The most distinctive residue of this site was an arginine near the end of the target's chain. Both chains of the starting antibody reached it: the heavy chain with aromatic rings and a glutamate, the light chain with a proline. Around it lay several lysines, so the surface was strongly basic. The target was a DUF4062 domain-containing protein from Bacillus mycoides, and the binder was an antibody Fv, one heavy and one light variable domain. Every structure here, and every gain, loss or neutral result, is a computational estimate, not a measurement.

Target sequence: MATAYQVLIASPSDVSEQRKKVPEILNKWNTLNSAYYEVVFLPIKWETHTIPEMGDRPQAIINKQIVDNSDILVGTFWTKLGSHTGVAESGTVEEIQEFMKKDKKVMLYFSSAPVVPDSIDFDQYQKLKVFKEECQQKGLYDSYSSLEEFEEKLYNHLTSFAQSQKNKKKRNNQ

Starting design, heavy and light chains: VH: EVQLVESGGGLVQPGGSLRLSCAASGFTLSDYFMHWVRQAPGKGLEWVGWILASKGTTDYADSVKGRFTISADTSKNTAYLQMNSLRAEDTAVYYCAREDFLLLYWGQGTLVTVSS VL: DIQMTQSPSSLSASVGDRVTITCRASQDIGYDLAWYQQKPGKAPKLLIYSASYLQSGVPSRFSGSGSGTDFTLTISSLQPEDFATYYCQQSKTPLLTFGQGTKVEIK

Co-folded model of the target and the binder:
Amino acid sequence: MATAYQVLIASPSDVSEQRKKVPEILNKWNTLNSAYYEVVFLPIKWETHTIPEMGDRPQAIINKQIVDNSDILVGTFWTKLGSHTGVAESGTVEEIQEFMKKDKKVMLYFSSAPVVPDSIDFDQYQKLKVFKEECQQKGLYDSYSSLEEFEEKLYNHLTSFAQSQKNKKKRNNQ
Amino acid sequence: EVQLVESGGGLVQPGGSLRLSCAASGFTLSDYFMHWVRQAPGKGLEWVGWILASKGTTDYADSVKGRFTISADTSKNTAYLQMNSLRAEDTAVYYCAREDFLLLYWGQGTLVTVSS
Amino acid sequence: DIQMTQSPSSLSASVGDRVTITCRASQDIGYDLAWYQQKPGKAPKLLIYSASYLQSGVPSRFSGSGSGTDFTLTISSLQPEDFATYYCQQSKTPLLTFGQGTKVEIK
Repeated sequence: MATAYQVLIASPSDVSEQRKKVPEILNKWNTLNSAYYEVVFLPIKWETHTIPEMGDRPQAIINKQIVDNSDILVGTFWTKLGSHTGVAESGTVEEIQEFMKKDKKVMLYFSSAPVVPDSIDFDQYQKLKVFKEECQQKGLYDSYSSLEEFEEKLYNHLTSFAQSQKNKKKRNNQ
Repeated sequence: EVQLVESGGGLVQPGGSLRLSCAASGFTLSDYFMHWVRQAPGKGLEWVGWILASKGTTDYADSVKGRFTISADTSKNTAYLQMNSLRAEDTAVYYCAREDFLLLYWGQGTLVTVSS
Repeated sequence: DIQMTQSPSSLSASVGDRVTITCRASQDIGYDLAWYQQKPGKAPKLLIYSASYLQSGVPSRFSGSGSGTDFTLTISSLQPEDFATYYCQQSKTPLLTFGQGTKVEIK
């Protein structure tokens, strides 16, 4: 019997291609690997929209419920930290930090693609830099320079996660 | 930042005892399967055993079962290999390793020589 | 116990050669096979897991294949830094076992 993991996708608007790709990567992985590892990865979209600015209180409550019911977080970033409900800066970082406090698995990917200075929100970029430095100190991030590299890294990380769960299952049956 | 440092190796007579330490930094040792793997001079790798300190469980290779004991002190973030009734064939470099999905992080090893 | 037998025990090769190392398990281990590289005086380094997945930071000239009982590590174009001893390791059971090693030497 396969164990299902609910995968929350956190992707700001500047990485929408990565956001769309994650469910496809999960489906591909499941098709090829779920029977062997007895693991299924199920995507949970962050309210199914590009992460916009918003401040609706009911949306924040719904997002907290989604985080609480999620097992794994996949975060992708480039020039900004993003918003889950229009409170992006505090909401996204806070949700990742809540995952870490609960010993939930976090897979973070930071783009090393070139940045055009006039095209960035400097406030968001500074907040992203601070967050990235925190993740570096904890060893909880990877980088990517292309969509293809992101797909390969995520696929491999899903596989290594599944292998670790398989190892634990074998030993718990002793 | 993940780092493992073995210590406690040395020369010991057959039948003697020795305790090896594996000091961990950059992570909480008790959350991971921690392994001991040894390598006799000029020979291959031989798995010795593991501990999962958070659950207090261990397992051992048949070659050392009954003579070796793996333990941990979570307050010191350190794992131990107690080796008793040592034999010449226990002469090896002893590594500790952290299992992520496989043995990804290894220490530098500590040499144990069992000789009269 | 599952015994892992590597072949050959040693080989000599030149830079640029294609190198193939095999590993045979005494019983079906599915895809639960890893490859490690070890240089003298150093700890082993994980190269490949789950038979064919390349560990982060490992050059793409390394590849693994196989399932069941027969597995292969291939180095497509040997480089000077690849002269080392290679070990396979099964993880099908809680009791881990390594192959005896294959030493790759400069010709």

Residues are numbered sequentially along each chain as shown, not by an antibody scheme. The arginine is target Arg171. In the starting design, heavy Glu99 formed a salt bridge with it, while heavy Phe33 and Trp50 packed against it. Light Tyr31, Asp32, Tyr49, Ser50 and Tyr53 covered the rest of the helical surface, from target Asn33 to Lys166.

**Trial 1: heavy 59, light 49 and light 54**

It would seem that changing heavy aspartate 59 to histidine, light tyrosine 49 to proline and light leucine 54 to methionine left predicted affinity for the target far lower. Light Tyr49 had hydrogen-bonded to the backbone of target Asn156 and packed on Thr159 and Ser160. Light Leu54 only grazed Asn156, and heavy Asp59 had no steady contact. None of the new side chains could be placed reliably. Proline offers neither a ring nor a hydroxyl, which may have mattered most, but the three replacements were not separated. The starting design stayed the best so far.

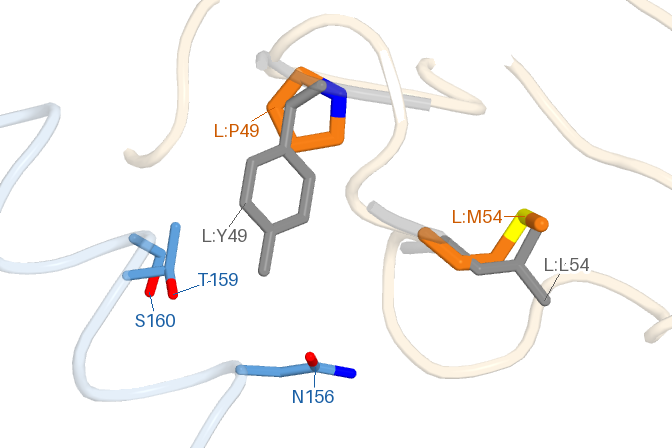
Close-up of light tyrosine 49 to proline and leucine 54 to methionine near target Asn156, Thr159 and Ser160, laid onto the earlier design's pose, with the old side chains gray, the new ones orange and the target blue. Only one of the repeated predictions is pictured each time, with dashes for its possible hydrogen bonds; a bond that most other predictions lack is treated as absent in the text.

**Trial 2: light 29**

It was the light isoleucine 29 to valine mutant whose binding was assessed next, and that binding was predicted to be weaker than that of the best design so far. Ile29, in CDR-L1, made only marginal contact with target Tyr36, and the model did not settle on a position for Val29. The replacement was small and both residues are greasy, so the contacts do not explain the loss. Isoleucine was kept.

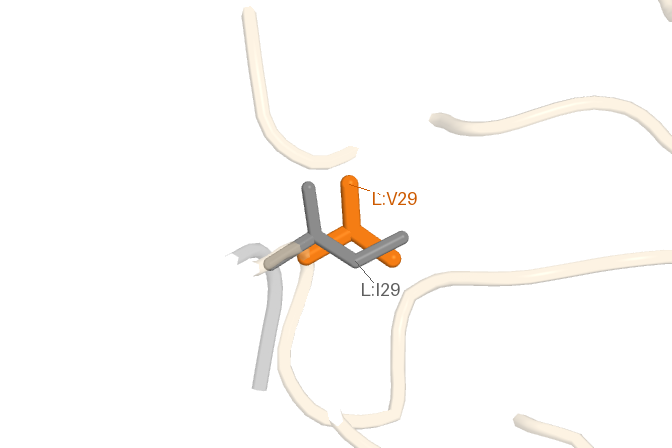
Close-up of light isoleucine 29 to valine, with no target residue close enough to be drawn.

**Trial 3: light 91**

Following light serine 91 to glutamate, the binder–target complex was predicted to show impaired binding. Ser91, in CDR-L3, had used its backbone to hydrogen-bond to target Lys170. Glutamate might have been expected to suit a lysine, yet its placement was uncertain and no contact could be relied on. One possible reason is size: a long side chain may have disturbed a spot where the backbone did the work. Serine stayed.

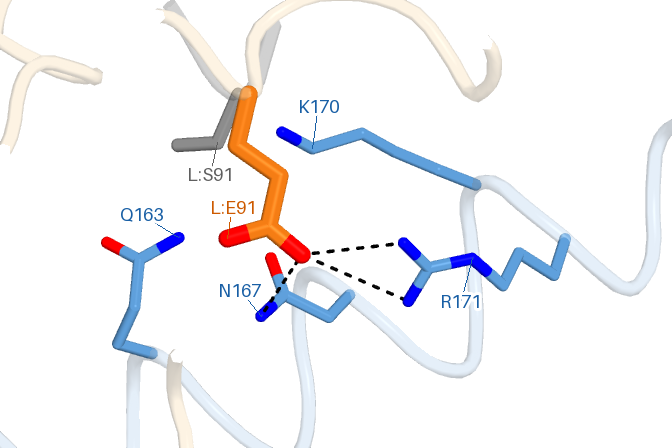
Close-up of light serine 91 to glutamate, with target Gln163, Asn167, Lys170 and Arg171.

**Trial 4: heavy 101 and 104, light 91 and 92**

Engineered into the best design so far, heavy phenylalanine 101 to tyrosine, heavy leucine 104 to alanine, light serine 91 to glycine and light lysine 92 to aspartate together were predicted to tighten binding to the target. Heavy Tyr101 kept the packing on target Ser160, Gln163 and Ser164 and the backbone hydrogen bond to Asn167. Light Gly91 kept its backbone bond to Lys170. Light Asp92 lost its own backbone bond there and made only light contact, but it put a negative charge near Lys170 where a positive one had been, which may have helped. Heavy residue 104 had no steady contact before or after. Elsewhere, light Pro94 exchanged packing on Arg171 for a backbone hydrogen bond to it. No single replacement can take the credit; all four were carried forward.

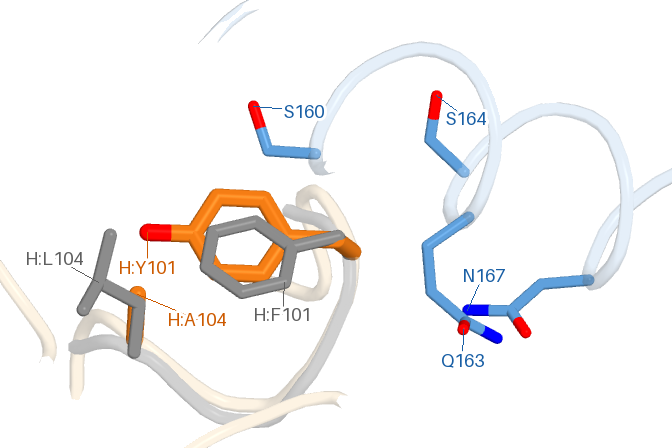
Close-up of heavy phenylalanine 101 to tyrosine and leucine 104 to alanine, with target Ser160, Gln163, Ser164 and Asn167.

**Trial 5: heavy 31 and 55, light 32 and 92**

It would seem that heavy aspartate 31 to serine, heavy lysine 55 to tyrosine, light aspartate 32 to glutamate and light aspartate 92 to phenylalanine left predicted affinity for the target far lower. Heavy Asp31 had sat near target Asp103, a like charge, and heavy Lys55 had brushed Asn172. Light Asp32 had hydrogen-bonded to Gln163, and light Asp92 had lain beside Lys170. None of the replacements was placed with confidence. Phenylalanine gave up the negative charge near Lys170, a plausible part of the loss, though the four changes cannot be told apart. None was kept.

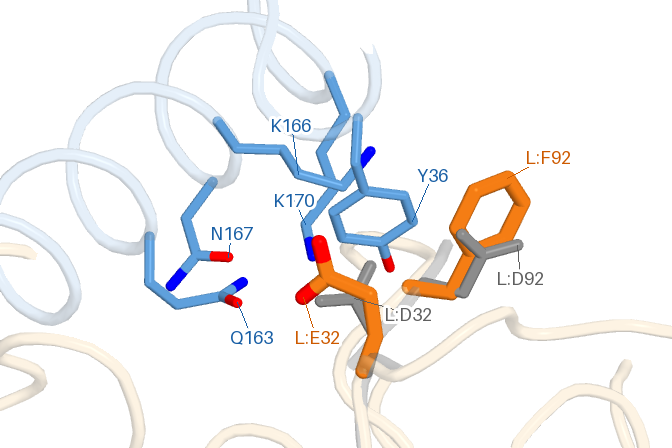
Close-up of light aspartate 32 to glutamate and aspartate 92 to phenylalanine, laid onto the earlier design's pose, with target Tyr36, Gln163, Lys166, Asn167 and Lys170.

**Trial 6: light 31, 49 and 53**

It was the mutant with light tyrosine 31 to aspartate, light tyrosine 49 to leucine and light tyrosine 53 to asparagine whose binding was assessed here, and that binding was predicted to be far weaker than that of the best design so far. Tyr31 had packed on target Tyr36 and bonded to it through its backbone. Tyr49 had bonded to the backbone of Asn156 and packed on Ser160, and Tyr53 had packed on Asn156 and Thr159. The replacements had no dependable positions. Three aromatic rings were lost at once, which probably cost contact surface, but their shares are unknown. The tyrosines remained.

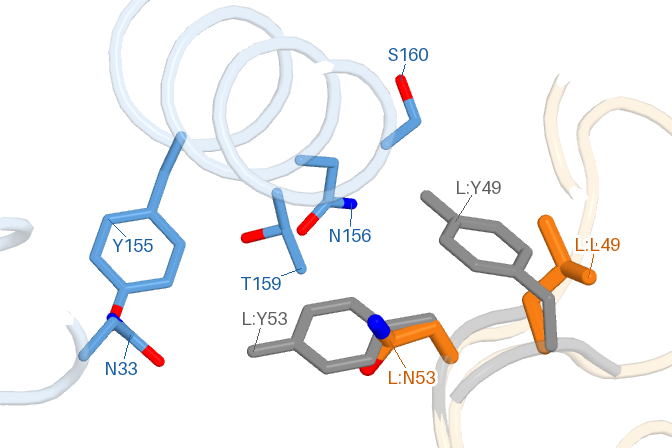
Close-up of light tyrosine 53 to asparagine and tyrosine 49 to leucine, laid onto the earlier design's pose, with target Asn33, Tyr155, Asn156, Thr159 and Ser160.

**Trial 7: heavy 33, light 30, 31 and 32**

Following heavy phenylalanine 33 to tyrosine, light glycine 30 to proline, light tyrosine 31 to aspartate and light aspartate 32 to asparagine, the binder–target complex was predicted to show severely impaired binding. Heavy Phe33 had packed on target Lys168 and Arg171, light Gly30 had only skimmed Tyr36, light Tyr31 had packed on Tyr36, and light Asp32 had bonded to Gln163. The new contacts could not be trusted. Removing the ring at light 31 may have contributed, but no change was tested alone. All four were dropped.

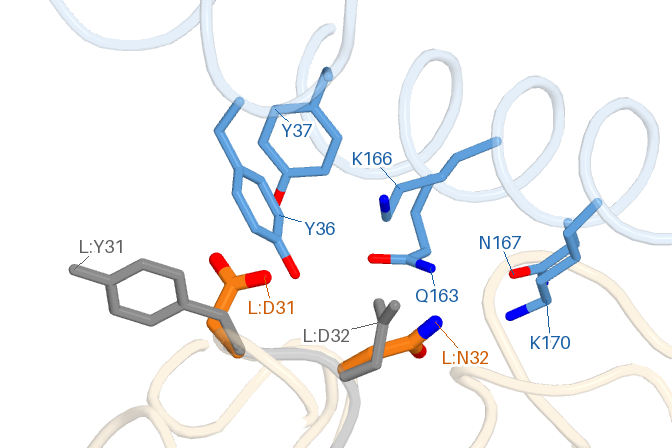
Close-up of light aspartate 32 to asparagine and tyrosine 31 to aspartate, laid onto the earlier design's pose, with target Tyr36, Tyr37, Gln163, Lys166, Asn167 and Lys170.

**Trial 8: light 49**

Engineered into the best design so far, the light tyrosine 49 to glutamine replacement was predicted to loosen binding to the target greatly. This time the new side chain was placed: Gln49 still packed on target Ser160 and gained a hydrogen bond to it, but the bond to the backbone of Asn156 was gone. A polar group alone seemingly did not replace tyrosine's combination of ring and hydroxyl. With only one change made, the predicted loss belongs to this position. Tyrosine was retained.

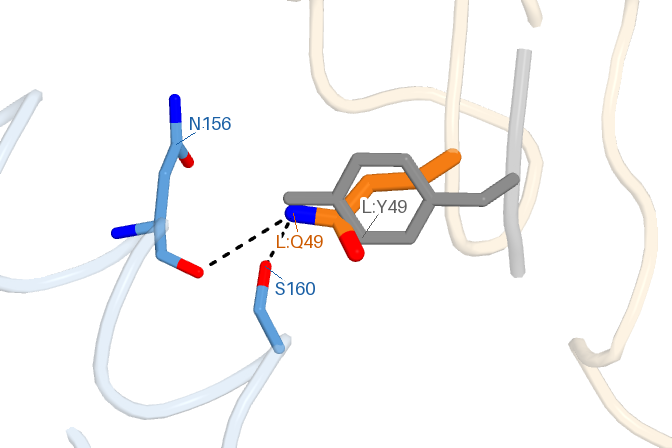
Close-up of light tyrosine 49 to glutamine, with target Asn156 and Ser160.

**Trial 9: light 92**

It would seem that light aspartate 92 to valine left predicted affinity for the target far lower. Asp92 had made only slight contact with target Lys170, and Val92 had no reliable position. Valine carries no charge, so losing a favorable attraction to the lysine is a reasonable inference, even though the direct contact had been small. Aspartate stayed.

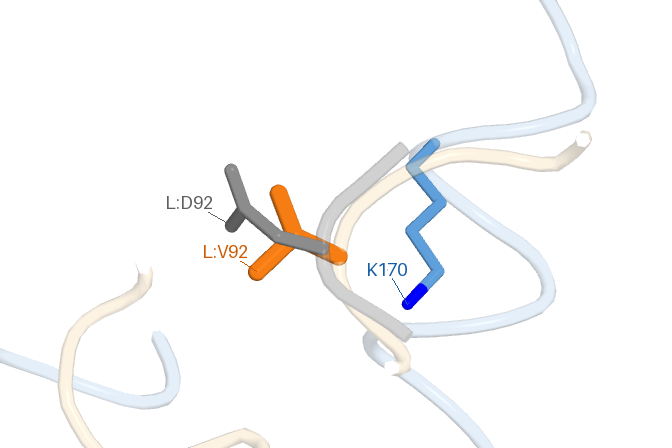
Close-up of light aspartate 92 to valine, laid onto the earlier design's pose, with target Lys170.

**Trial 10: heavy 101, light 31 and 53**

It was the mutant with heavy tyrosine 101 to phenylalanine, light tyrosine 31 to glycine and light tyrosine 53 to lysine whose binding was assessed here, and that binding was predicted to be far weaker than that of the best design so far. Heavy Tyr101 had packed on target Ser160, Gln163 and Ser164, light Tyr31 on Tyr36, and light Tyr53 on Asn156 and Thr159. The mutant's contacts were too uncertain to read. Both light-chain changes removed rings, a likely cost, but the result does not isolate any of the three. The tyrosines stayed in place.

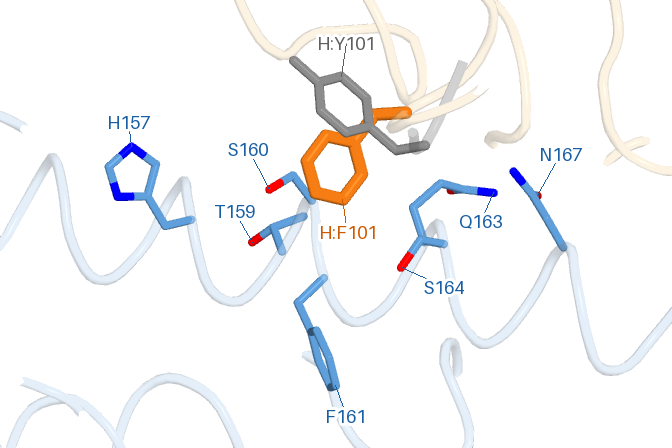
Close-up of heavy tyrosine 101 to phenylalanine, laid onto the earlier design's pose, with target His157, Thr159, Ser160, Phe161, Gln163, Ser164 and Asn167.

**Trial 11: heavy 101, light 32, 49 and 96**

Following heavy tyrosine 101 to leucine, light aspartate 32 to leucine, light tyrosine 49 to serine and light leucine 96 to glutamate, the binder–target complex was predicted to show severely impaired binding. The first three positions had carried real contacts: heavy Tyr101 with target Ser160, Gln163, Ser164 and Asn167, light Asp32 with Gln163, and light Tyr49 with Asn156 and Ser160. Light Leu96 had merely brushed Arg171. No new side chain was confidently placed. Serine at light 49 lacked the ring, one probable weakness among four joined changes. The best design so far was unaltered.

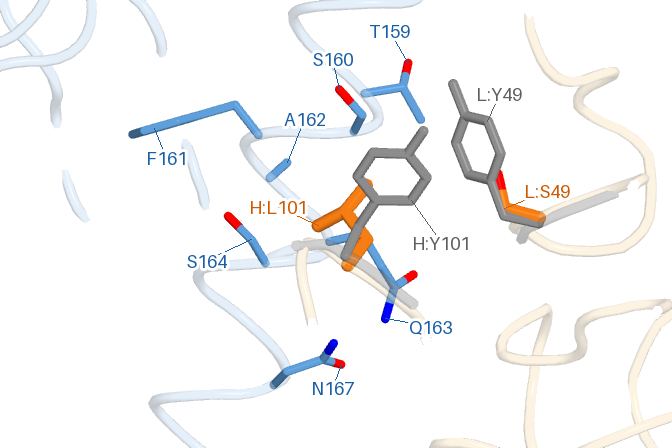
Close-up of heavy tyrosine 101 to leucine and light tyrosine 49 to serine, laid onto the earlier design's pose, with target Thr159, Ser160, Phe161, Ala162, Gln163, Ser164 and Asn167.

**Trial 12: light 50**

Engineered into the best design so far, the light serine 50 to threonine replacement was predicted to loosen binding to the target greatly. Ser50, in CDR-L2, had hydrogen-bonded to target Gln163, and Thr50 could not be located with confidence. Threonine keeps a hydroxyl but is bulkier, so limited room is the likelier explanation. The change stood alone, and serine was kept.

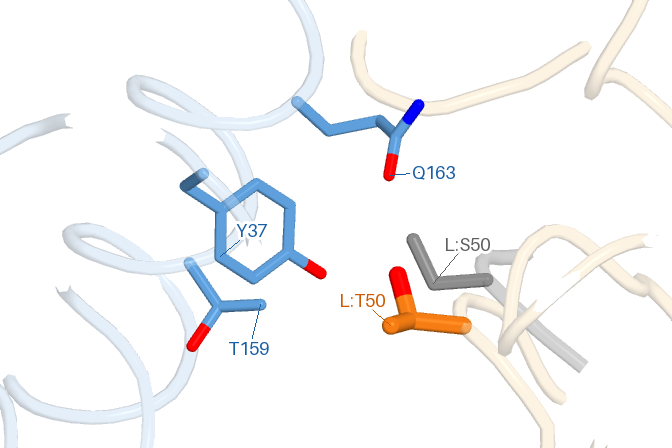
Close-up of light serine 50 to threonine, with target Tyr37, Thr159 and Gln163.

**Trial 13: heavy 33, light 49 and 50**

It would seem that heavy phenylalanine 33 to valine, light tyrosine 49 to tryptophan and light serine 50 to histidine left predicted affinity for the target far lower. Heavy Phe33 had packed on target Lys168 and Arg171, light Tyr49 had engaged Asn156 and Ser160, and light Ser50 had bonded to Gln163. The replacements gave no trustworthy contacts. Histidine is much larger than serine and may have crowded light 50, though the other two changes could also have contributed. None was adopted.

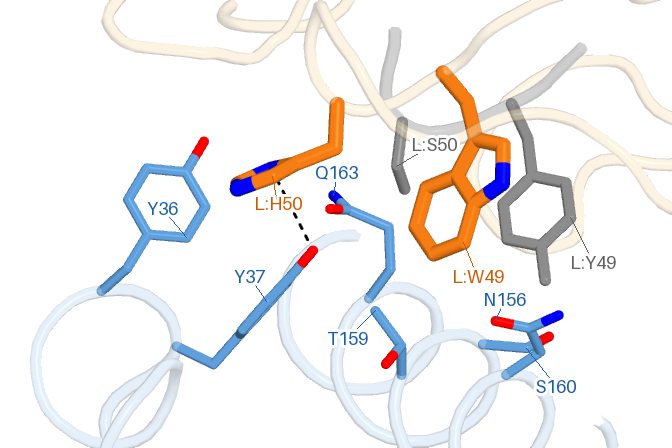
Close-up of light serine 50 to histidine and tyrosine 49 to tryptophan, with target Tyr36, Tyr37, Asn156, Thr159, Ser160 and Gln163.

**Trial 14: heavy 50 and 100, light 92**

It was the mutant with heavy tryptophan 50 to tyrosine, heavy aspartate 100 to serine and light aspartate 92 to tyrosine whose binding was assessed here, and that binding was predicted to be far weaker than that of the best design so far. Heavy Trp50 had packed on target Arg171, heavy Asp100 had barely met Ser164, and light Asp92 had lain near Lys170. The model could not fix the new side chains. Tyrosine at light 92 again removed the negative charge near Lys170, a possible contributor among three. The original residues stayed.

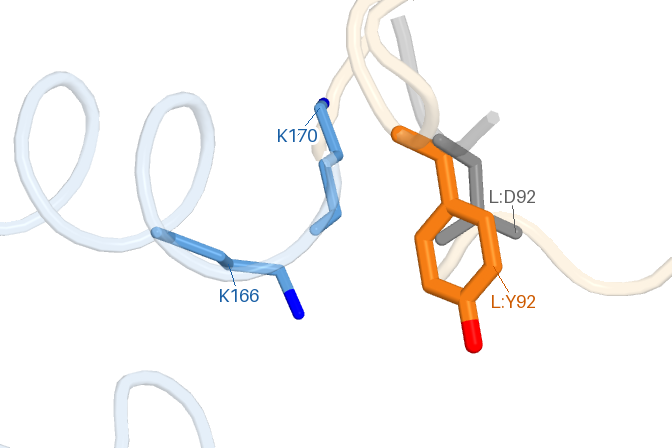
Close-up of light aspartate 92 to tyrosine, laid onto the earlier design's pose, with target Lys166 and Lys170.

**Trial 15: heavy 33 and 100, light 91**

Following heavy phenylalanine 33 to tyrosine, heavy aspartate 100 to glutamate and light glycine 91 to aspartate, the binder–target complex was predicted to show severely impaired binding. Heavy Phe33 had packed on target Lys168 and Arg171, heavy Asp100 had scarcely met Ser164, and light Gly91 had bonded to Lys170 through its backbone. Afterward, none of these contacts could be confirmed. Aspartate adds bulk where glycine had none, which may have hurt, but the effects were not separated. Glycine and its two companions were retained.

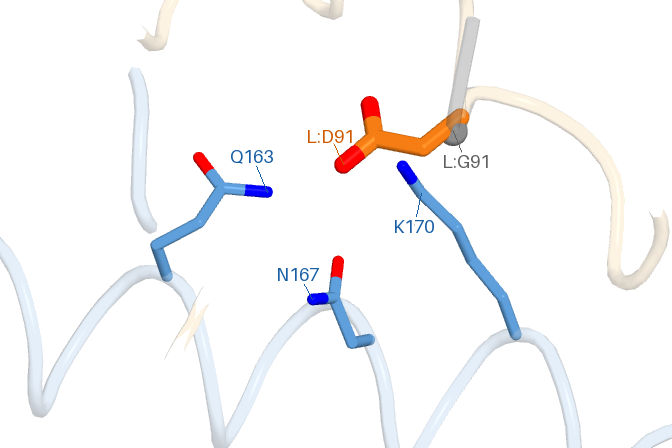
Close-up of light glycine 91 to aspartate, with target Gln163, Asn167 and Lys170.

**Trial 16: heavy 29 and 34, light 95**

Engineered into the best design so far, heavy leucine 29 to tyrosine, heavy methionine 34 to glutamate and light leucine 95 to arginine together were predicted to tighten binding to the target. None of the three original residues had a steady target contact. Heavy Tyr29 now packed on target Asp103, while heavy Glu34 and light Arg95 still touched nothing steadily. Nearby, heavy Asp31 left its like-charged neighbor Asp103 and formed a salt bridge with Lys168, a change that plausibly helped. There was a price: heavy Tyr101 lost its packing on Gln163 and its backbone bond to Asn167, though it gained packing on Lys105. The three replacements went forward together, their shares unresolved.

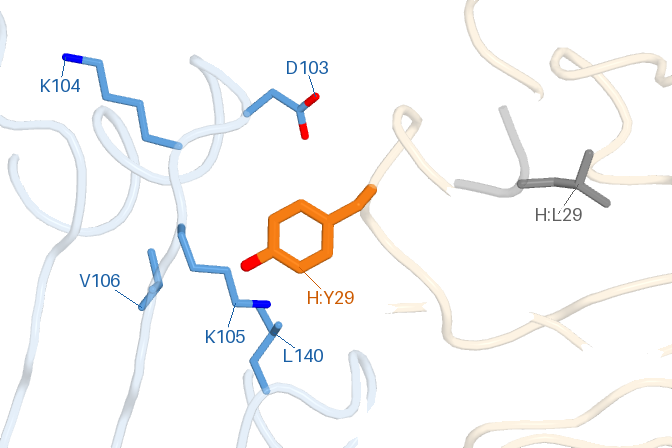
Close-up of heavy leucine 29 to tyrosine, with the old binder laid onto the new pose and target Asp103, Lys104, Lys105, Val106 and Leu140 drawn.

**Trial 17: heavy 102**

It would seem that heavy leucine 102 to glutamate left predicted affinity for the target higher. Leu102, in CDR-H3, had packed on target Ser160, whereas Glu102 made no steady contact. Its neighbors changed instead: heavy Tyr101 regained its packing on Gln163 and its backbone bond to Asn167, and heavy Glu99 packed on Asn167. Light Pro94 lost its packing on Arg171. An added negative charge may suit so basic a target, although no direct contact shows this. As the only change, it takes the predicted gain, and it was kept.

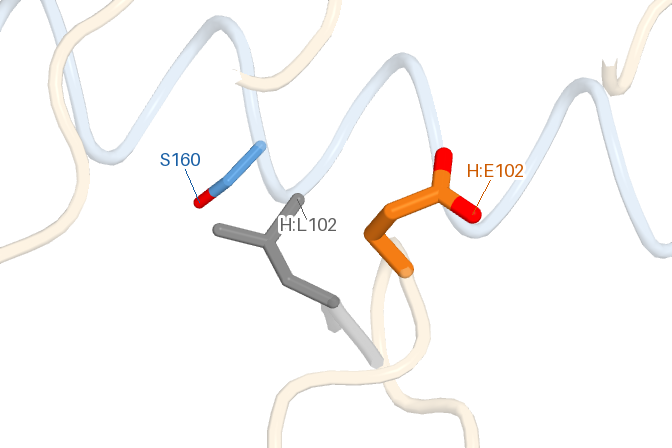
Close-up of heavy leucine 102 to glutamate, with target Ser160.

**The final design**

The last mutant was the best overall, and its binding was predicted to be far stronger than that of the starting design. Confidence in its modelled interface was only moderate.

Final design, heavy and light chains: VH: EVQLVESGGGLVQPGGSLRLSCAASGFTYSDYFEHWVRQAPGKGLEWVGWILASKGTTDYADSVKGRFTISADTSKNTAYLQMNSLRAEDTAVYYCAREDYELAYWGQGTLVTVSS VL: DIQMTQSPSSLSASVGDRVTITCRASQDIGYDLAWYQQKPGKAPKLLIYSASYLQSGVPSRFSGSGSGTDFTLTISSLQPEDFATYYCQQGDTPRLTFGQGTKVEIK

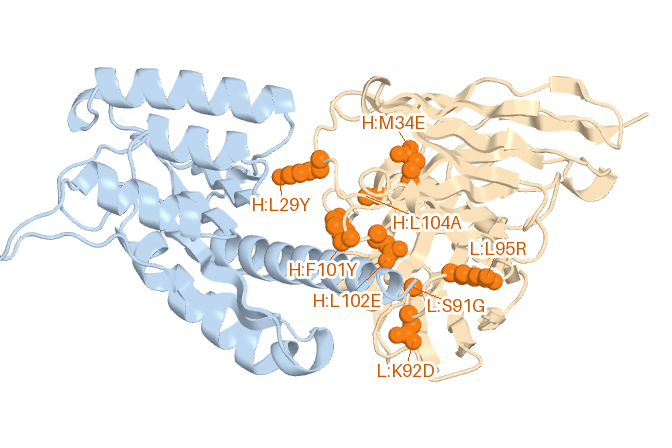
The whole final complex, with the target pale blue, the binder pale orange and the side chains that differ from the start shown as orange spheres.

**What this target wants from a binder**

The predictions favored acids and aromatic rings set against a basic, helical surface. On the heavy chain, Glu99 paired with target Arg171, Asp31 paired with Lys168, and Phe33 and Trp50 packed around Arg171. Changes at 33 and 50 appeared only in mutants predicted to be far weaker, always with other changes, so keeping those residues is prudent rather than proven. Tyrosine at 101 was favored in company, and glutamate at 102 on its own.

On the light chain, the clearest lessons came from single replacements. Position 49 favored tyrosine, 50 a small serine, and 92 an aspartate near Lys170 over an uncharged valine. Position 29 favored isoleucine, for reasons the contacts do not show. Position 91 favored a very small residue whose backbone could reach Lys170; glutamate there was predicted to be worse despite its charge. Tyr31, Asp32 and Tyr53 also carried contacts, but were tested only in groups.

What the predictions advise against is bulk at light 50 and 91, loss of the tyrosine at light 49, and loss of the negative charge at light 92. Acids were not welcome everywhere: the charge had to come at a position that could hold it.